# Antibody Fv mutations against a conserved protein from Tepidicaulis marinus

Target, a conserved protein from Tepidicaulis marinus: MGDPMTDQASHDWDRIRILYELKRAGVASFYALDRSHKLPLSTCSKAASIPNTRGERVIAKALGRPPHQIWPSRYDAKGRRLRPQPAENYKQRAEGRHCQIGEAA

Starting Fv, with heavy (HC) and light (LC) chains each numbered sequentially: VH: EVQLQQSGPELEKPGASVKISCMASGYTFTDYAMNWVKQSNGKSLEWIGNILPYWEEARYNQKFKDKATLTVDKSSSTAYMQLKSLTSEDSAVYYCARSGGYTGSYTYFAYWGQGTSVTVSS VL: DIVMTQSPATLSVTPGDRVSLSCRASQSISDRLHWYQQKSHESPRLLIKYASESVIPSRFSGSGSGSDFTLSINSVEPEDVGVYYCQNYGPFTTTFGSGTKLEIK

In silico complex, binder last:
Amino acid sequence: MGDPMTDQASHDWDRIRILYELKRAGVASFYALDRSHKLPLSTCSKAASIPNTRGERVIAKALGRPPHQIWPSRYDAKGRRLRPQPAENYKQRAEGRHCQIGEAA
Amino acid sequence: EVQLQQSGPELEKPGASVKISCMASGYTFTDYAMNWVKQSNGKSLEWIGNILPYWEEARYNQKFKDKATLTVDKSSSTAYMQLKSLTSEDSAVYYCARSGGYTGSYTYFAYWGQGTSVTVSS
Amino acid sequence: DIVMTQSPATLSVTPGDRVSLSCRASQSISDRLHWYQQKSHESPRLLIKYASESVIPSRFSGSGSGSDFTLSINSVEPEDVGVYYCQNYGPFTTTFGSGTKLEIK
């Protein structure tokens, strides 16, 4: 039996929830995270919507959580990142490519 | 039920090192940051730092970065704090405290260990 | 660094009194303020998170936002004796107030 205060997501957190939780942690915006970690612009904002390895790590650390707790669809049961990512993970920012459609490890 | 069980009291000499443990149960150890807090003179509370067990990465209050080392053992769900080069200023009660929370926030300390007394004397 | 100033340092009351404890931040911290109770020979215990969100239904309530915060006890009981701490959390550090000791006359 787990902690009743555990926030285990069955679905990926949406952008609004991620930003809300970041603000409650004292992080003003995705832009602020990009700047403080010397990331290219929009890295964390994009990671909230589509797979982006570095932005996922930065957001997850800022929230003090494993990334598979935030984006279950992007990771396997052991917390390893799926490669390739399911095509549906790119729907909001899809570039119209499926060249990485293959078996997940 | 979440529980944090700390190791027992320590009596040490100046210049020595001590390692305090905090064994966690009742939750998934790697899902939450573990914080360490110093209480001096039975009142003053100071945050030492925290560790993110998933990555085994620590962050430190600048005041303590050269005093404390935070580690974890994922297999035993145990967090550790080592204090080095002990002086009488290090005599205090030390707590581990897990970040909360049910609402997805981790900024408050929802669960605390019972405390470990460290006394540094001649 | 943000300084948390608690007042009064000691508060002596009669059972049944309604009392208020003050915590002031040296700059605005929005609602990122938490209240703890520590009874003699015990660990701190979280009472209020995010200024006003009660952890347990009780005689304790919190109010305030920005830089001025109040913990209220609507009818003090002898078991409320202890020290009350406020805590500010930021993305890189956390700061506690010096505490208000509550005692019974």
């Amino acid at each position: 039996m787990g902690d009743p205060m555990t926030d285990q997501a069955s679905h990926d957190w949406d952008r609004i929830r991620i930003l809300y939780e970041l603000k409650r942690a004292g992080v003003a915006s995705f832009y602020a995270l990009d700047r403080s970690h010397k990331l290219p612009l929009s890295t964390c904002s994009k990671a909230a919507s589509i797979p982006n390895t570095r932005g996922e790590r930065v957001i997850a650390k800022a929230l003090g959580r494993p990334p598979h707790q935030i984006w279950p669809s992007r990771y396997d049961a052991k917390g390893r990142r799926l490669r390739p990512q399911p095509a549906e993970n790119y729907k909001q920012r899809a570039e119209g490519r499926h060249c990485q459609i293959g078996e997940a490890a | 039920e979440v529980q944090l069980q700390q190791s027992g009291p320590e009596l040490e000499k100046p210049g020595a090192s001590v390692k305090i443990s905090c064994m966690a149960s009742g939750y998934t150890f790697t899902d939450y940051a573990m914080n360490w807090v110093k209480q001096s003179n039975g009142k003053s509370l100071e945050w030492i730092g925290n560790i993110l067990p998933y990555w085994e990465e620590a962050r430190y209050n600048q005041k303590f970065k050269d005093k404390a080392t935070l580690t974890v053992d994922k297999s035993s769900s145990t967090a550790y704090m080592q204090l080095k080069s002990l002086t009488s200023e290090d005599s205090a009660v030390y707590y581990c405290a897990r970040s909360g929370g049910y609402t997805g926030s981790y900024t408050y300390f929802a669960y605390w260990g019972q405390g470990t007394s460290v006394t540094v004397s001649s | 660094d943000i300084v948390m100033t608690q007042s009064p340092a000691t508060l002596s009351v009669t059972p049944g009194d309604r009392v208020s404890l003050s915590c002031r931040a040296s700059q605005s911290i929005s609602d990122r303020l938490h209240w703890y109770q520590q009874k003699s020979h015990e660990s701190p215990r979280l009472l209020i998170k995010y200024a006003s969100e009660s952890v347990i239904p009780s005689r304790f309530s919190g109010s305030g936002s920005g830089s001025d915060f109040t913990l209220s006890i609507n009818s003090v009981e002898p078991e409320d004796v202890g020290v009350y701490y406020c805590q500010n959390y930021g993305p890189f550090t956390t700061t506690f107030g010096s505490g208000t000791k509550l005692e019974i006359k």

Every structure and binding outcome described here is computed rather than measured.

## HC Y106H

HC Y106, in CDR-H3, rests against target A62 and L63 and hydrogen-bonds to the A62 backbone. Predicted affinity improves with Y106H, and this mutant becomes the incumbent.

The histidine lies along target G64 and R65, in the loop just past the helix, and bonds to the G64 backbone. A smaller polar ring probably fits this turn more comfortably.

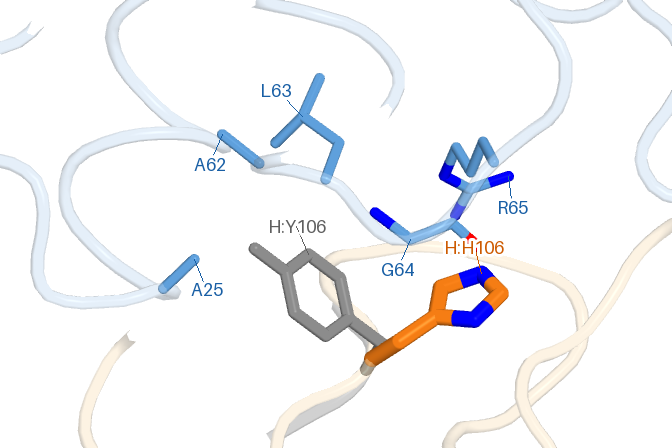
HC Y106H near target A62, L63, G64 and R65, with the old side chain gray, the new one orange and target residues blue. In every panel, a dashed line is a polar contact in that particular model; the text counts only contacts that most of the models share.

## HC S105T/LC Y89D

HC S105 contacts target A25 and uses its backbone to hydrogen-bond to target E21, while LC Y89 grazes A25. The modeled complex suggests that S105T/Y89D loosens binding relative to the incumbent.

The Fv settles differently, with the threonine against target L63 and the aspartate only brushing target R24. Branching at HC 105 may displace CDR-H3, but either mutation could be responsible.

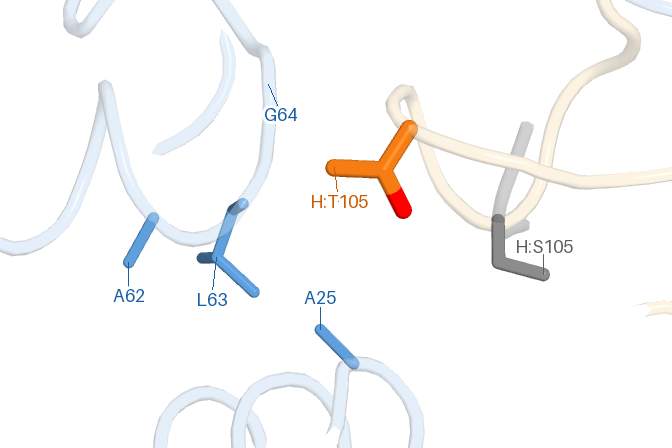
HC S105T near target A25, A62, L63 and G64, with the old binder overlaid on the new pose.

## LC Y50R

LC Y50, in CDR-L2, lies against target R24 and hydrogen-bonds to its backbone. Placing Y50R in the binder greatly weakens predicted binding.

The arginine brings a positive charge close to R24, and repulsion likely compounds the loss of the ring. The Fv moves, and HC G104 loses its backbone hydrogen bond to target R65.

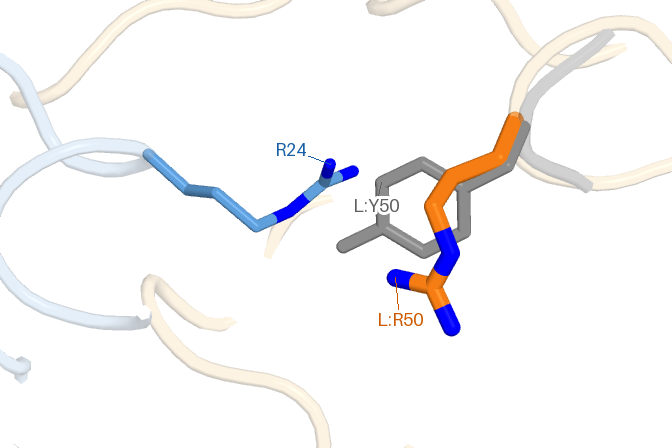
LC Y50R beside target R24, with the old binder overlaid on the new pose.

## LC Y50L

Leucine replaces the same tyrosine beside target R24. Next to the incumbent, the Y50L mutant is predicted to bind far worse.

Leucine still touches R24, but the backbone hydrogen bond disappears, as does the salt bridge from LC D31 to R24. Hydrophobic contact alone seems insufficient: a flat aromatic ring may hold the arginine where its acidic partner can reach it.

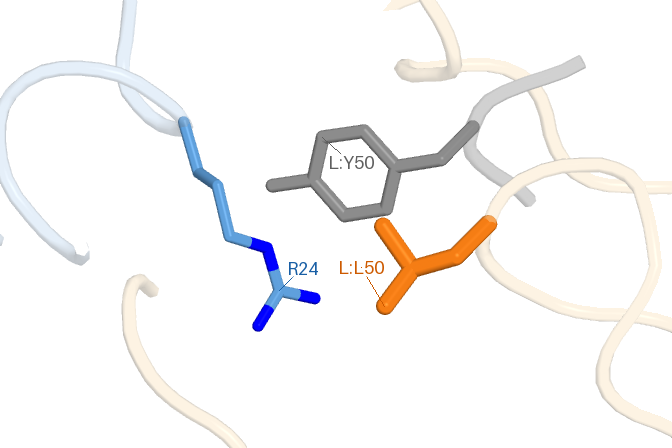
LC Y50L beside target R24.

## HC H106W

HC H106 contacts target G64 and R65 and bonds to the G64 backbone. With the incumbent as the baseline, H106W lowers predicted affinity.

Tryptophan bonds to the target L63 backbone instead, touching L63 and G64 but no longer R65. Like the original tyrosine, it may be too large to sit where histidine does.

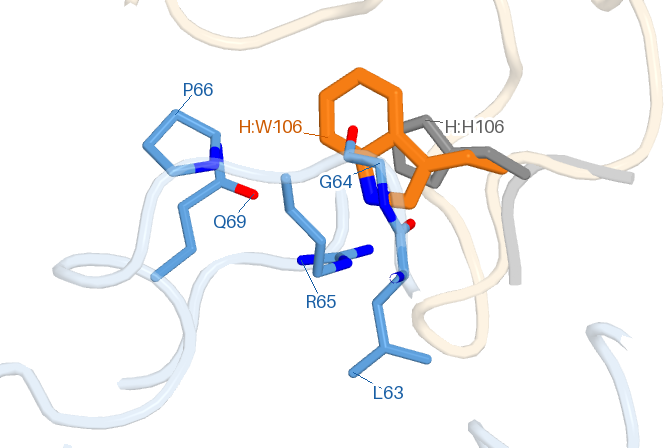
HC H106W near target L63, G64, R65, P66 and Q69.

## HC S105M

This mutation lengthens HC S105, the residue next to target E21 and A25. The computed verdict on S105M is strongly detrimental.

Methionine makes only glancing contact with target A62. Its neighbors also suffer: HC G104 loses its hydrogen bond to target R65, and HC H106 lets go of target G64. The longer side chain probably disturbs the arrangement of the whole CDR-H3 tip.

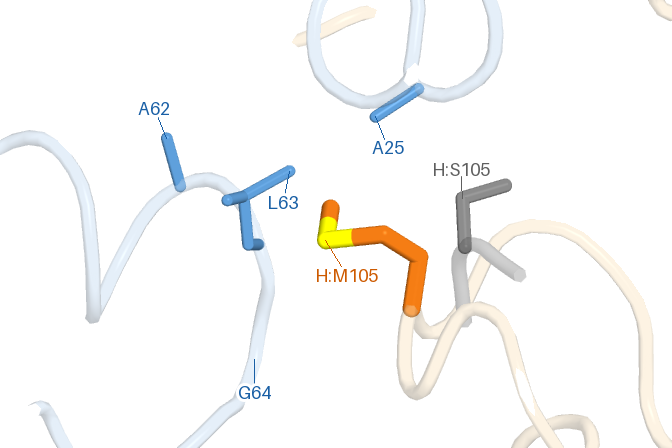
HC S105M near target A25, A62, L63 and G64, with the old binder overlaid on the new pose.

## HC Y32G/Y54V

HC Y32 has no consistent target contact, whereas HC Y54, in CDR-H2, covers target P66, P67 and H68 and bonds to the target G79 backbone. Predicted affinity is severely compromised by Y32G/Y54V.

No reliable binding arrangement emerges, so new contacts cannot be assigned. Aromatic rings stack well against prolines, which makes losing Y54 a plausible cause, though glycine could also destabilize CDR-H1.

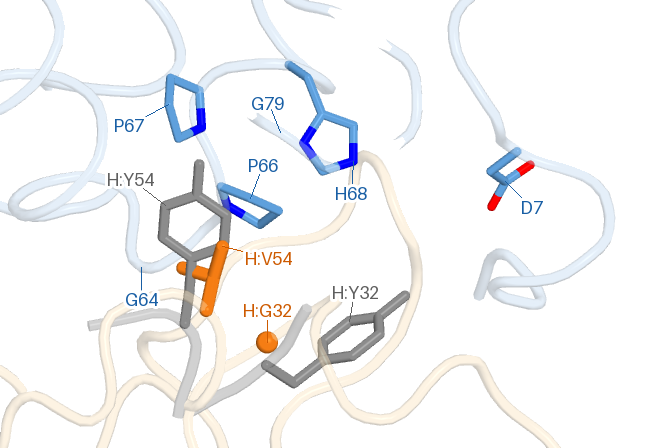
HC Y32G/Y54V with target D7, G64, P66, P67, H68 and G79.

## HC Y54E/Y111G

HC Y54 gives up its ring over target P66 to H68, and HC Y111, which only skims target D3, loses its side chain. Modeling suggests that Y54E/Y111G loosens binding drastically compared with the incumbent.

The placement of the Fv is again uncertain. Glutamate is likely a poor partner for the prolines, but removing Y111 may also undermine the base of CDR-H3.

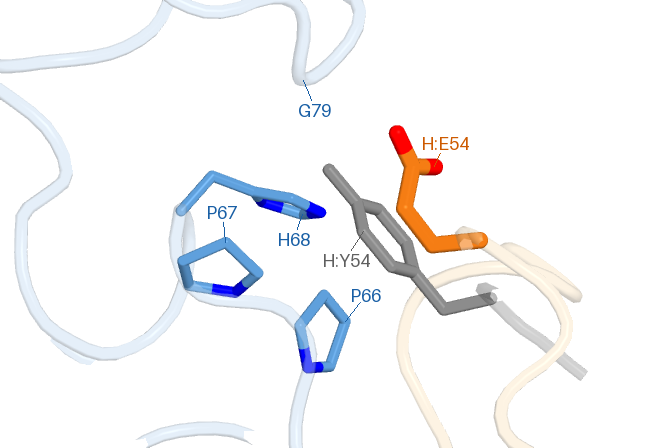
HC Y54E near target P66, P67, H68 and G79.

## HC G101I/LC Y50R

HC G101, in CDR-H3, makes no lasting target contact, and LC Y50 sits against target R24. Together in the binder, G101I/Y50R greatly weakens predicted binding.

The model finds no dependable complex. Y50R is already very damaging alone, so this mutant shows only that isoleucine at HC 101 does not rescue it.

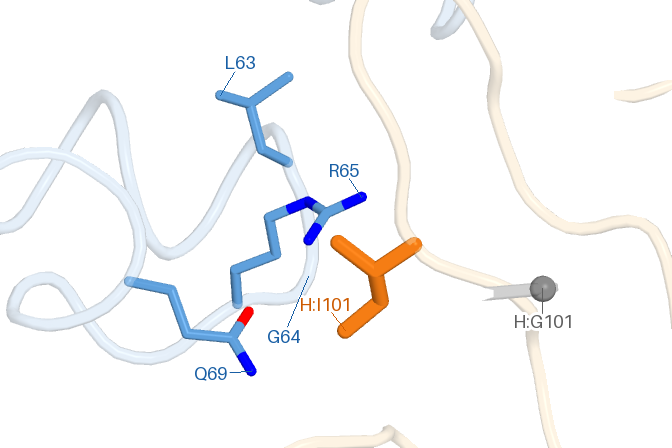
HC G101I near target L63, G64, R65 and Q69, with the mutant overlaid on the earlier design's pose.

## LC Y50D/Y89T

These mutations replace LC Y50, beside target R24, and LC Y89, at the edge of target A25. Next to the incumbent, the Y50D/Y89T mutant is expected to bind far worse.

The Fv repositions, and neither new residue keeps a regular contact. Aspartate complements arginine in charge but forms no salt bridge here, perhaps because it is too short. The contribution of Y89T cannot be separated.

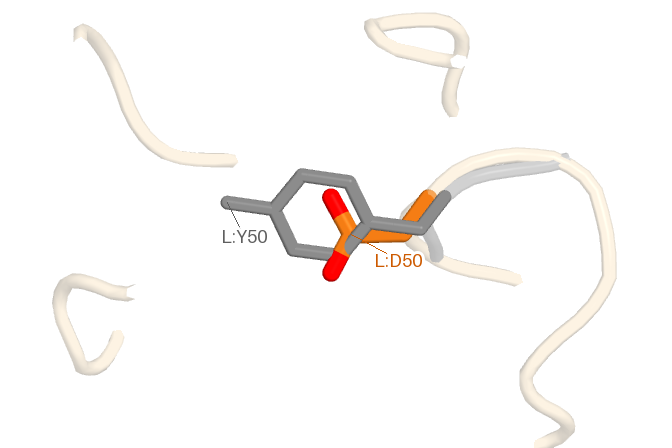
LC Y50D, with the old binder overlaid on the new pose and no target residue close enough to draw.

## HC D31Y/LC P91Q

HC D31, in CDR-H1, touches target P66 and Q69 and hydrogen-bonds to Q69, while LC P91, in CDR-L3, rests on target G26. Against the incumbent, D31Y/P91Q raises predicted affinity, and both mutations are carried forward.

The tyrosine gives up the hydrogen bond but spans target D7, P66 and Q69, and the glutamine reaches target V27. A broader ring and a flexible polar side chain could each improve the fit, and neither is tested alone.

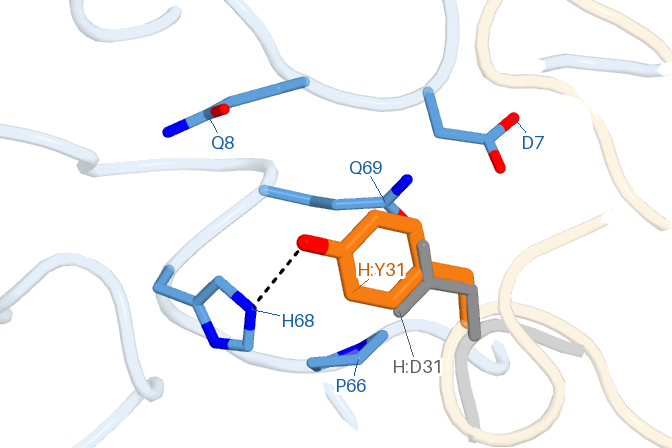
HC D31Y near target D7, Q8, P66, H68 and Q69.

## HC Y102N

HC Y102, in CDR-H3, leans on T6 near the target's N-terminus. The computed verdict on Y102N is beneficial, making this mutant the incumbent.

The backbone of HC N102 hydrogen-bonds to target R65, so the smaller residue may help by letting the loop settle against that arginine. LC Y50 meanwhile loses its bond to the target R24 backbone, suggesting that its ring matters more than that bond.

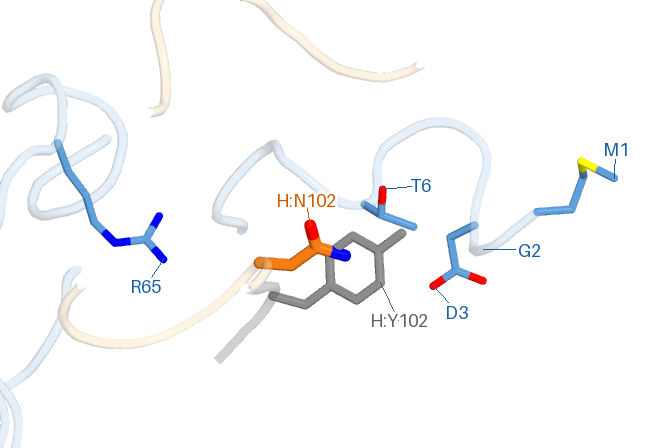
HC Y102N near target M1, G2, D3, T6 and R65.

## LC R32A

LC R32, in CDR-L1, stretches across target R24, A25 and G26 at the end of a helix. Predicted affinity is compromised by R32A.

Alanine makes no sustained contact. Hydrogen bonds present in the incumbent also vanish, from LC Q91 to the target A25 and A62 backbones and from HC H106 to target R65. The long arginine probably both covers the helix end and steadies nearby loops.

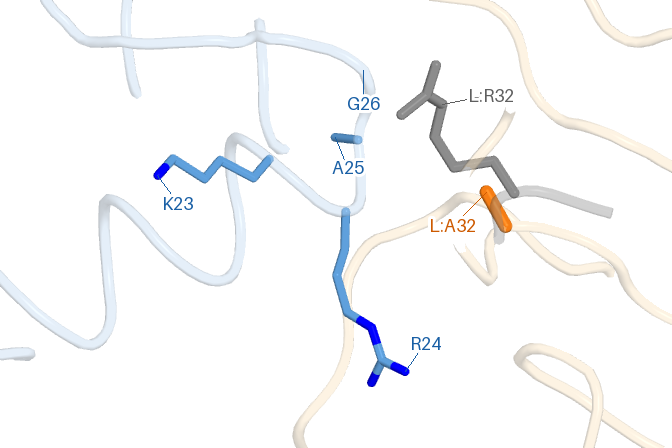
LC R32A near target K23, R24, A25 and G26.

## HC S105G

This mutation strips the side chain from HC S105, beside target E21 and A25. The modeled complex suggests that S105G loosens binding relative to the incumbent.

The Fv shifts, leaving the glycine in faint contact with target L63 and G64, and both HC G104 and H106 lose their bonds to target R65. Since methionine also fares badly, serine may be small enough to fit while restraining the loop more than glycine can.

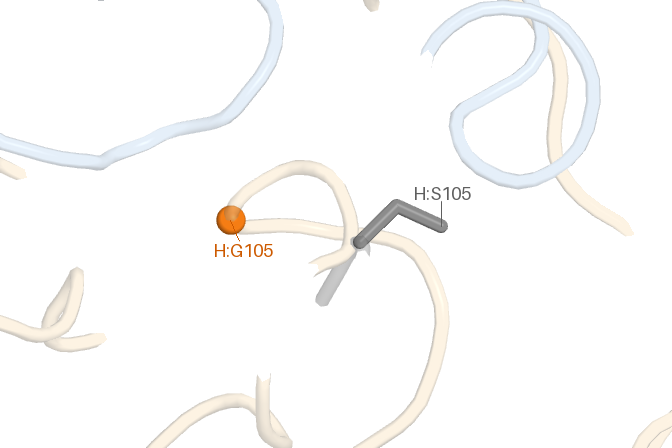
HC S105G, with the old binder overlaid on the new pose and no target residue close enough to draw.

## HC Y54N/S105L

HC Y54 covers target P66 to H68 and bonds to target G79, while HC S105 meets target E21 and A25. Placing Y54N/S105L in the binder sharply weakens predicted binding.

In the altered complex, asparagine retains only P66. Leucine lies against target R65, which loses its bonds to HC G104 and H106. Both changes echo earlier losses at these positions, but their shares are unknown.

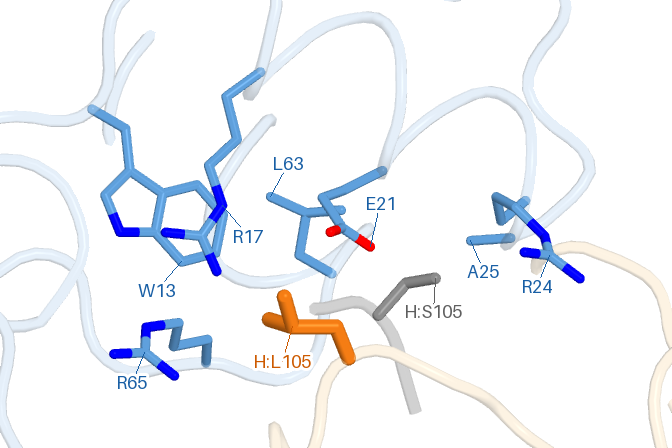
HC S105L near target W13, R17, E21, R24, A25, L63 and R65.

## HC T103V/LC R32Q

HC T103 lightly touches target R17 and R65, and LC R32 spans target R24 to G26. Next to the incumbent, the T103V/R32Q mutant is predicted to bind worse.

Valine just brushes R65. Glutamine hydrogen-bonds to the target K23 and R24 backbones, but LC D31 loses its salt bridge to R24 and LC Y89 leaves target A25. The new bonds may not repay the lost coverage, although T103V could also contribute.

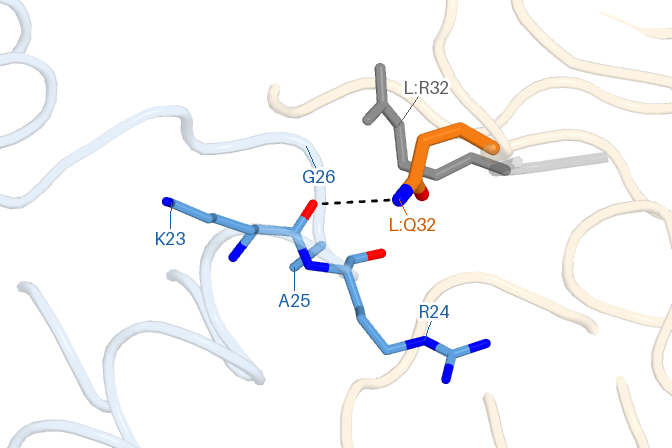
LC R32Q near target K23, R24, A25 and G26.

## HC D31Y/Y102N/Y106H/LC P91Q

The best design combines these four mutations. It is predicted to bind far better than the starting Fv, and its interface is modeled with confidence.

Final sequence: VH: EVQLQQSGPELEKPGASVKISCMASGYTFTYYAMNWVKQSNGKSLEWIGNILPYWEEARYNQKFKDKATLTVDKSSSTAYMQLKSLTSEDSAVYYCARSGGNTGSHTYFAYWGQGTSVTVSS VL: DIVMTQSPATLSVTPGDRVSLSCRASQSISDRLHWYQQKSHESPRLLIKYASESVIPSRFSGSGSGSDFTLSINSVEPEDVGVYYCQNYGQFTTTFGSGTKLEIK

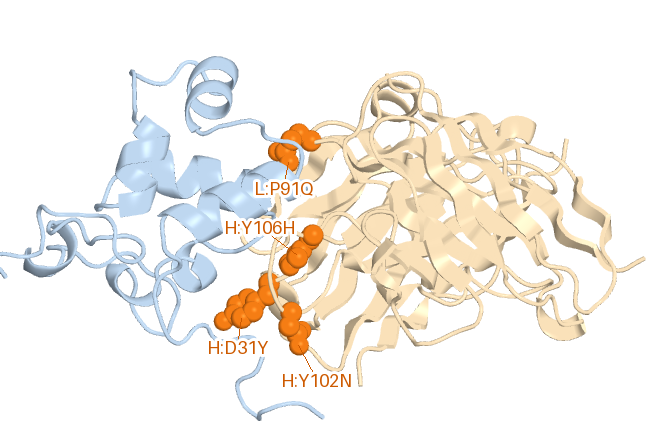
The whole final complex, with the target pale blue, the binder pale orange and side chains that differ from the start as orange spheres.

## What the predictions favor

Around target R65, the predictions favor compact polar residues in CDR-H3: asparagine at HC 102, serine at HC 105 and histidine at HC 106. HC G104 joins N102 and H106 in bonding to R65, while S105 holds target E21 and A25. Avoid large aromatics at HC 102 and 106, and either added bulk or glycine at HC 105.

Target P66 to Q69 appears to suit aromatic rings, supplied by HC Y31 and Y54, although both positions are tested only in paired mutations. Nearby, HC W55 covers target A60, K61 and P67, and HC E57 forms salt bridges with target R57 and K61. Neither is mutated, so their importance is inferred from contacts alone.

At target R24 to V27, the predictions favor tyrosine at LC 50 and a long arginine at LC 32, with the acidic LC D31 and E53 pairing with R24. LC Q91, introduced alongside HC Y31, bonds to the target A25 and A62 backbones. Avoid shortening LC R32 or trading the LC Y50 ring for an aliphatic or charged side chain, since even an acid that looks complementary to R24 fails to engage it in the model.